User: What surface does this minibinder cover on its target, a polysaccharide pyruvyl transferase family protein from uncultured Helicobacter sp.?

Target: MDYKSSGYGRLLESMPSKRYKVGIIPHIDELTHPTFPTIAGAIGGSVLISPSDEPMHVLEMIASCESILSSAMHGLIIADGMGIPNKRILVCGSMYAQNRKFEDYYSVYGISPKILDVRGKDLSSYDWAEVAESITRDYAIPSDKVRSIKQELLECFPF

Starting binder: MSEEEEEEERRRERRRRRRETIKKLKDWFEEVLKDPDPDKLYAKLLLALVELLERAESDPDDDEDSKKFKKKLKKLFSKVFYKFIF

Backbone model:
Amino acid sequence: MDYKSSGYGRLLESMPSKRYKVGIIPHIDELTHPTFPTIAGAIGGSVLISPSDEPMHVLEMIASCESILSSAMHGLIIADGMGIPNKRILVCGSMYAQNRKFEDYYSVYGISPKILDVRGKDLSSYDWAEVAESITRDYAIPSDKVRSIKQELLECFPF
Amino acid sequence: MSEEEEEEERRRERRRRRRETIKKLKDWFEEVLKDPDPDKLYAKLLLALVELLERAESDPDDDEDSKKFKKKLKKLFSKVFYKFIF
């Protein structure tokens, strides 16, 4: 397959350098919610990634992160597709009302991953360094399962 | 067959595969748009687009067809991204 010829059966060796420990992604309706900059200020090596930025820039920023904390479903899906550990953060009731969308997505993998629910919580009470470590520790989707699903999806294409 | 003829045939086959890939992705996107409960199909389409973008960025080809393919993938990714962000 020409598209994969240089790394046949393998991903590219020249993957983007990791520049950030945690990428933090609000939902498009949460761009002004103060929780996100508060968390970003509490986690050393973090970056806020706006879901309203140019989509390829969002993809590139996610790729530069060791892990992702996202309220936006797009951030979780993209991170999963790149094999980047990630966790949903729940900040407000309107995002809780959308739980079914998240459940439908994760049913693809047959899992119900842990979420970080901070609704009504005092953010200063968290050990944010430990929260950041928990993203990778709690990540439930095995990389081989993501790979298998992606291969099933791509079998419909002429490679 | 000469080496030049074999390489030209491989280039033509790559162009064909690239065009067919874009067509199938667009058809898939149209199916997602018609689905009354699109979330699972949307997630799968987005996962496929992420994988194809990673493969395209890793592709050492730097000819016009390769550049057009990358551009079309990025454009389609952006459309899918924006459609389901709201």

Advisor: It covers a largely hydrophobic stretch of helices and loops. The target's P55, M56, H74, I77 and I78 meet the binder's second and third helices, while its L153, L154 and F157, near the chain's end, meet the first and second. All structures and binding outcomes here are computed, not measured.

User: The first candidate mutates the binder with L46→E and A48→Y. How does it fare?

Advisor: It is a much poorer predicted binder than the start, with no reliable placement on the target. Binder L46 originally rests on the target's I77 and I78, where burying a charge is probably costly. Tyrosine may also be too large where A48 grazes target L153 and L154.

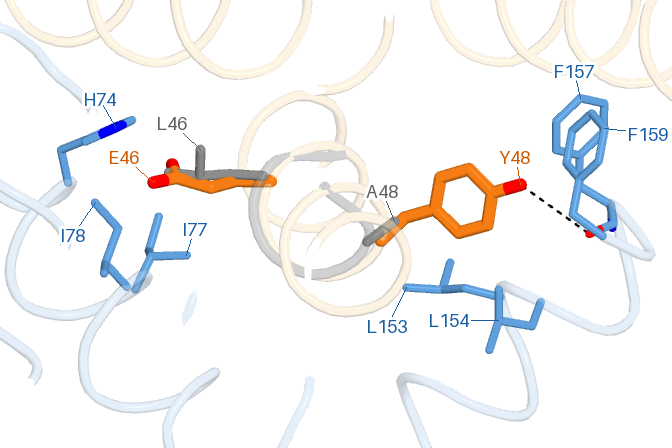
L46→E and A48→Y near target I77, I78, L153 and L154, with old side chains gray, new ones orange and target residues blue. These views use one predicted model apiece and draw its polar contacts as dashes; the text goes by what most predictions agree on, which may be fewer bonds.

User: What about T21→Y, L52→E and K74→M?

Advisor: Predicted affinity is far lower, and the binding position is uncertain. These residues originally touch the target's F157, its L154 and F159, and its M56, respectively. Glutamate among hydrophobic neighbours is a plausible culprit, though untested alone.

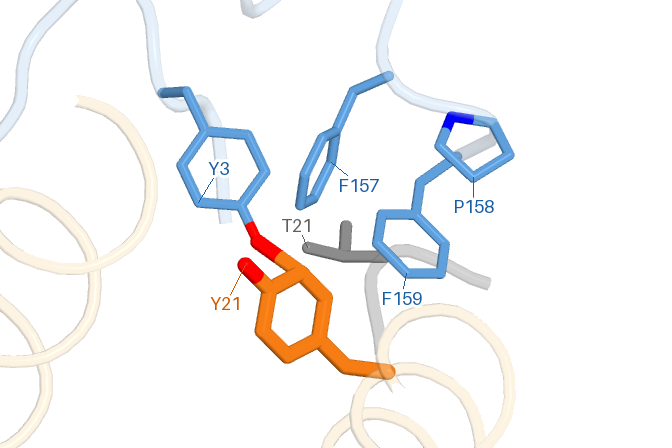
T21→Y near target F157, P158 and F159.

User: And L46→N with Y82→K?

Advisor: This is a poorer predicted binder. Asparagine gains a hydrogen bond to target H74 and keeps I77 but loses I78, while lysine meets target P55 as tyrosine does. The new bond may not repay the lost hydrophobic packing.

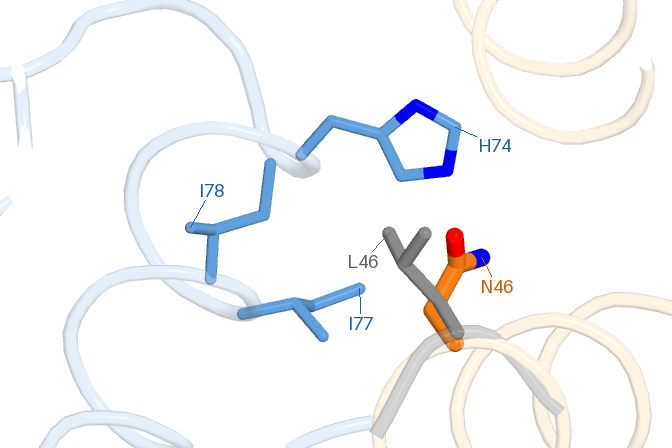
L46→N near target H74, I77 and I78.

User: How do E20→Q and A56→K do?

Advisor: Predicted affinity is much lower, and no dependable complex emerges. In the start, binder E20 lies against target P158 and binder A56 has no lasting contact, which leaves the drop unexplained.

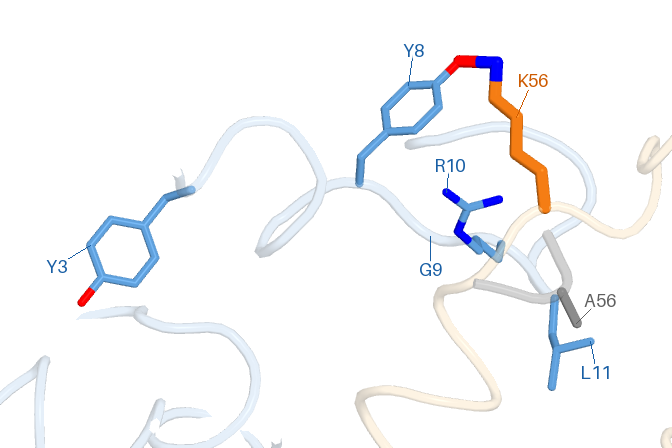
A56→K near target Y8, R10 and L11.

User: What happens with S78→Y and F81→K?

Advisor: The result is a far poorer predicted binder. Binder position 78 still touches target P55. The original F81 nestles among target P55, V58, H74 and I78; lysine keeps only H74, adding a hydrogen bond to the backbone of target P51. That pocket seems to need a ring.

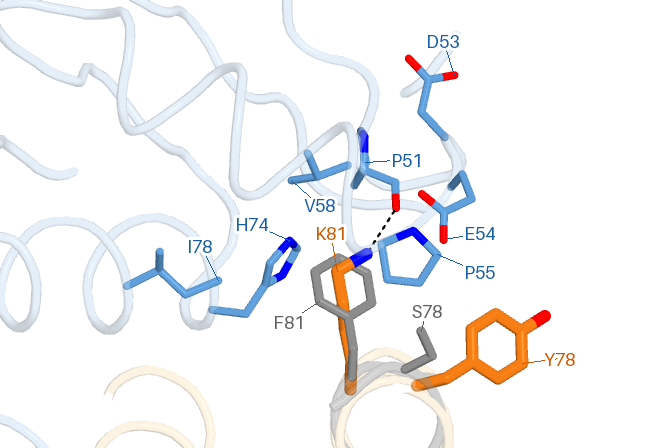
F81→K and S78→Y near target P51, P55, V58, H74 and I78.

User: Suppose we take E57→L and F77→Q?

Advisor: Predicted affinity is far lower, with no trustworthy binding arrangement. Binder E57 has no stable contact to lose, but F77 spans the target's P55, M56, L59 and I78. Polar glutamine probably replaces that broad hydrophobic face badly.

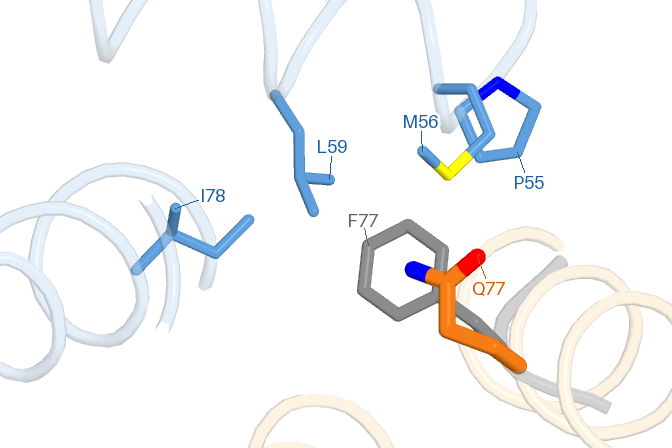
F77→Q near target P55, M56, L59 and I78.

User: What do K24→W and F69→Q give?

Advisor: They give a much poorer predicted binder. Tryptophan keeps target F157 and reaches P158 but gives up lysine's hydrogen bond to the C156 backbone. Binder E20 and W28 also lose contacts, perhaps through crowding. Binder position 69 has no steady target partner either way, so any effect there may involve the fold.

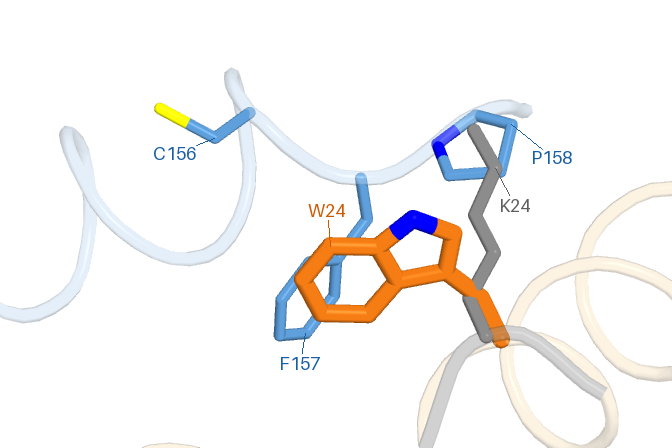
K24→W near target C156, F157 and P158.

User: And K44→F with A56→M?

Advisor: Predicted affinity is lower. Phenylalanine adds target I149 to lysine's partners, V108 and L153, while methionine finds no lasting contact. Elsewhere, hydrogen bonds to target S107 and H74 disappear, so the local gain may be offset.

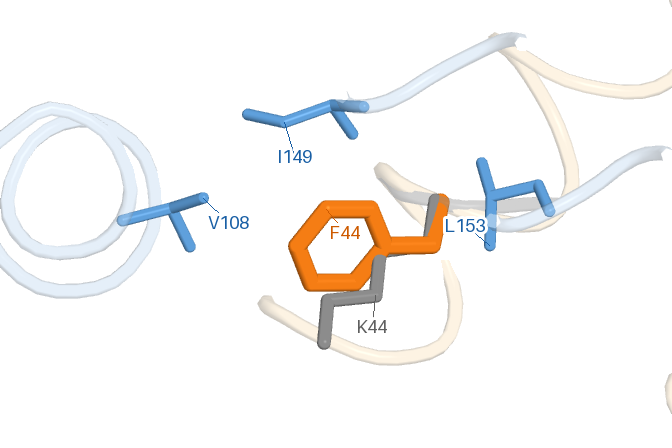
K44→F near target V108, I149 and L153.

User: How about L52→Y and I85→Y?

Advisor: This candidate is a far poorer predicted binder. Y52 keeps target L154 but trades F159 for F157. Y85 retains a backbone hydrogen bond to target H74 but loses isoleucine's packing against I28, P51 and H74. The binder shifts, suggesting that one or both rings fit badly.

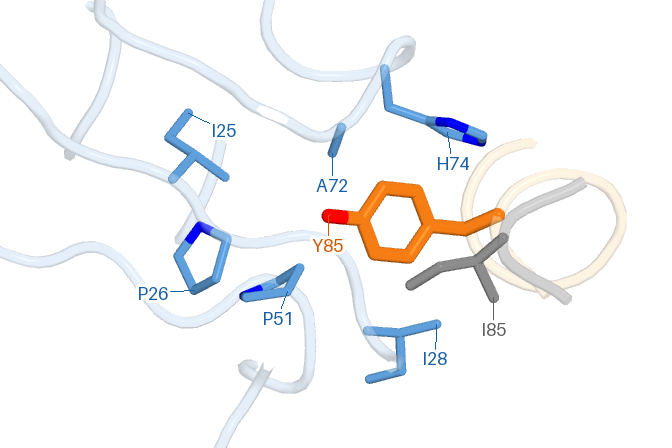
I85→Y near target I28, P51 and H74.

User: What of D39→L, L52→K and F84→L?

Advisor: Predicted affinity is much lower. L39 removes a like charge beside target D104 and adds contact with M73, and L84 packs against target H74 in place of a backbone hydrogen bond. But K52 loses target F159, as tyrosine does, hinting that leucine matters there.

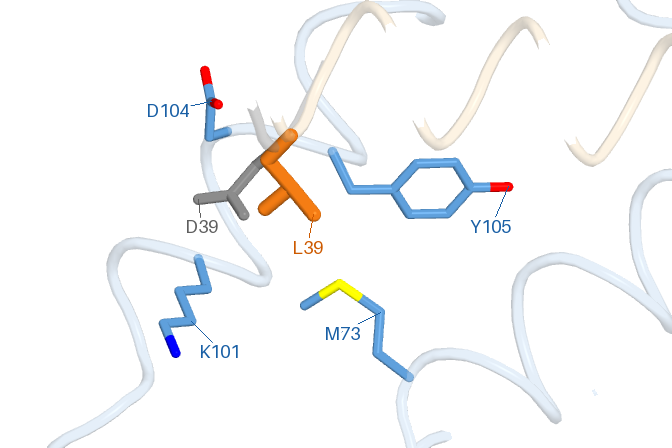
D39→L near target M73, K101 and D104.

User: And K24→S, E54→L and F77→I?

Advisor: That makes a poorer predicted binder. Serine keeps target F157 but loses C156, and leucine picks up target L11. Isoleucine holds only target M56 from phenylalanine's patch, suggesting that position 77 needs size as well as hydrophobicity.

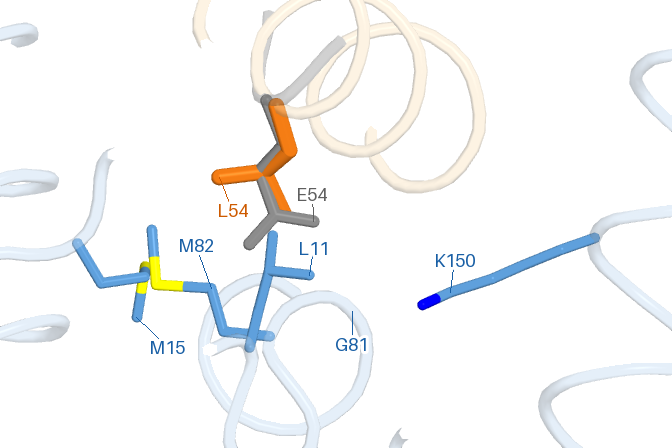
E54→L near target L11, G81 and M82.

User: What comes of K40→L and A48→V?

Advisor: Predicted affinity is higher, so this replaces the start as the best design so far, and later candidates build on it. Leucine stays against target V108, giving up the hydrogen bond to S107. Valine packs against target L153 and F157, where alanine barely reaches the surface. Modest hydrophobic side chains appear to suit these sites, though neither mutation is tested alone.

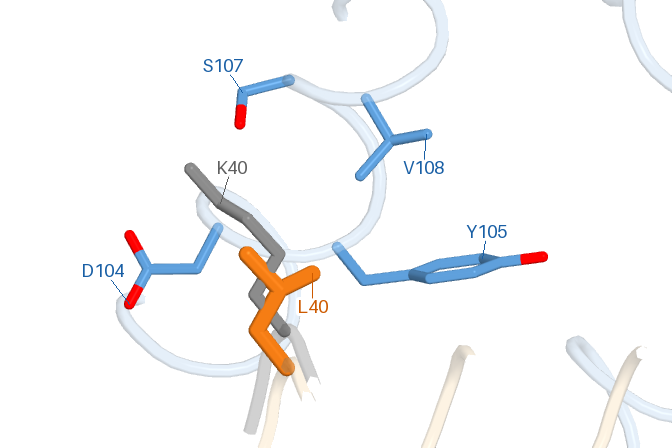
K40→L near target Y105, S107 and V108.

User: On that background, how do L46→Q and I85→L do?

Advisor: The candidate is a poorer predicted binder than the best design so far. Binder position 85 keeps target I28 and adds P51, but glutamine only brushes target H74 and I77 and loses I78. Once more, a polar residue at 46 seems to loosen the packing.

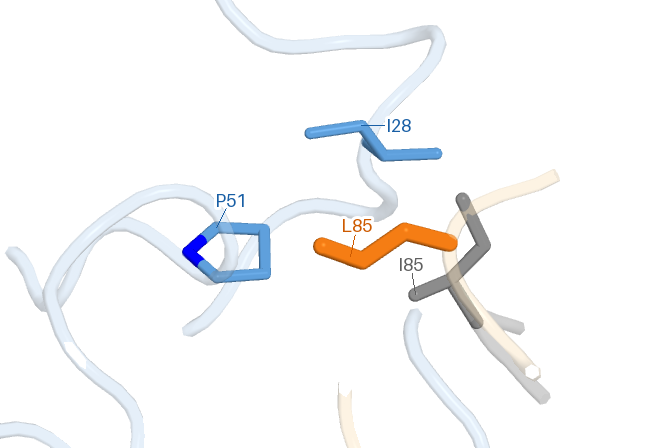
I85→L near target I28 and P51.

User: And L53→Y with F86→H?

Advisor: Predicted affinity is about the same, so neither is kept. Tyrosine settles against target M56 and L59, which leucine only skims. At position 86, packing on target H27 and backbone hydrogen bonds to M73 and H74 give way to bonds with H27 and K101. Gains and losses may cancel.

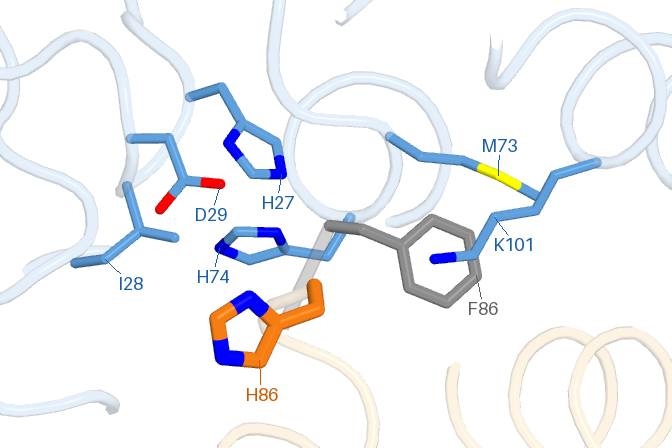
F86→H near target H27, M73, H74 and K101.

User: What about E51→F, E54→M and D59→N?

Advisor: This is a much poorer predicted binder. Phenylalanine still touches target K150 but cannot form glutamate's salt bridge with it, a likely cost. Methionine keeps target L11 and exchanges L12 for M82, while binder position 59 remains without a steady partner.

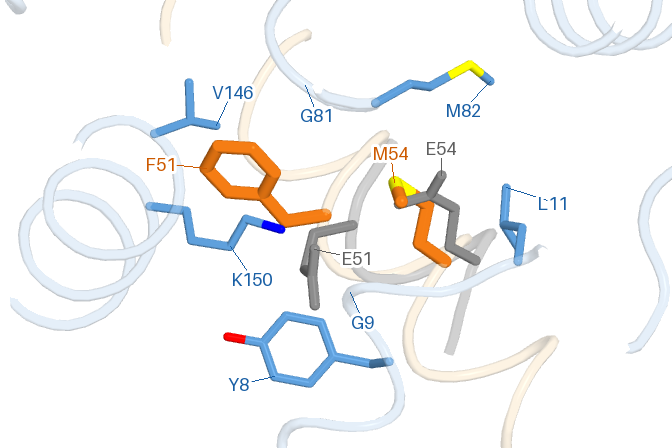
E54→M and E51→F near target L11, M82 and K150.

User: How do V50→S, E54→R and F77→H fare?

Advisor: Predicted affinity is far lower. Serine loses valine's hold on target I78 and G81, arginine leaves target L11 and L12 for Y8, and histidine retains only target L59. Stripping hydrophobic cover from around I78 probably contributes.

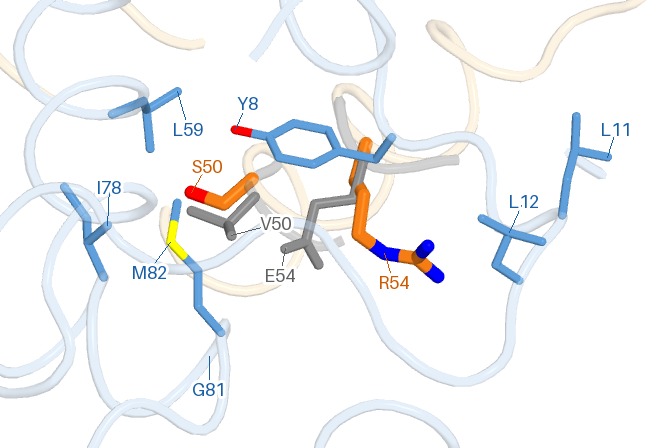
E54→R and V50→S near target Y8, L11, I78 and G81.

User: And K24→L, E31→D and F81→Y?

Advisor: This is a better predicted binder, and all three mutations are kept. Tyrosine preserves phenylalanine's packing and adds hydrogen bonds to target H74 and the P51 backbone. Lysine also bonds to P51 from this position, so the advantage may lie in combining ring and hydroxyl. Leucine keeps target F157 without the C156 hydrogen bond, and binder D31, like E31, has no stable contact. No mutation can be credited individually.

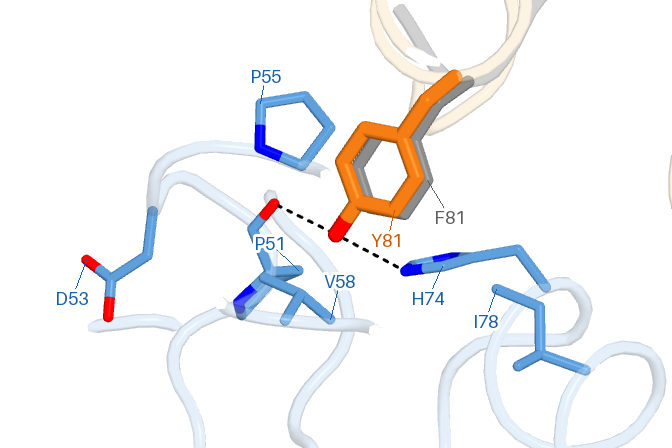
F81→Y near target P51, P55, V58, H74 and I78.

User: Which design is best overall?

Advisor: That last candidate, which carries K24→L, E31→D, K40→L, A48→V and F81→Y. Its predicted affinity is far higher than the start's, and its interface is confidently modelled.

Final binder: MSEEEEEEERRRERRRRRRETIKLLKDWFEDVLKDPDPDLLYAKLLLVLVELLERAESDPDDDEDSKKFKKKLKKLFSKVYYKFIF

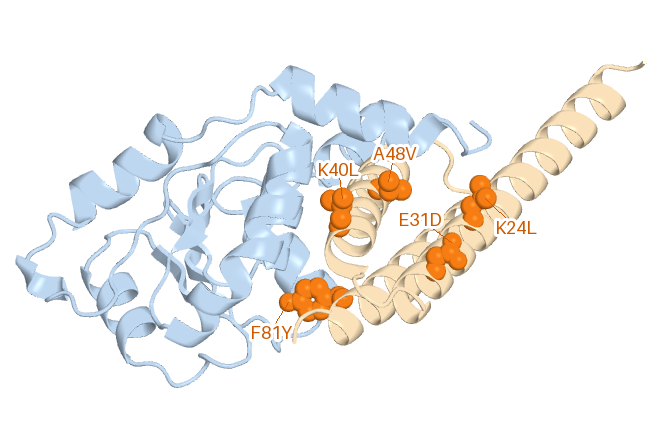
The final complex, with the target pale blue, the binder pale orange and side chains that differ from the start as orange spheres.

User: What does this target want from a binder?

Advisor: The predictions favor close hydrophobic packing with a few well-placed polar groups, though grouped mutations make each preference an inference. Binder L46 and V50 cover the target's I77 and I78 region, F77 spans its P55, M56 and L59, and Y81 both packs and hydrogen bonds between its P51 and H74. The target's L153, L154, F157 and F159 suit aliphatic residues at binder positions 24, 48 and 52, alongside W28. Binder E51 pairs with target K150.

The predictions disfavor polar residues at binder positions 46, 50 and 77, charges at 52 and 81, losing the acid at 51, and large rings at 24, 48, 52 and 85.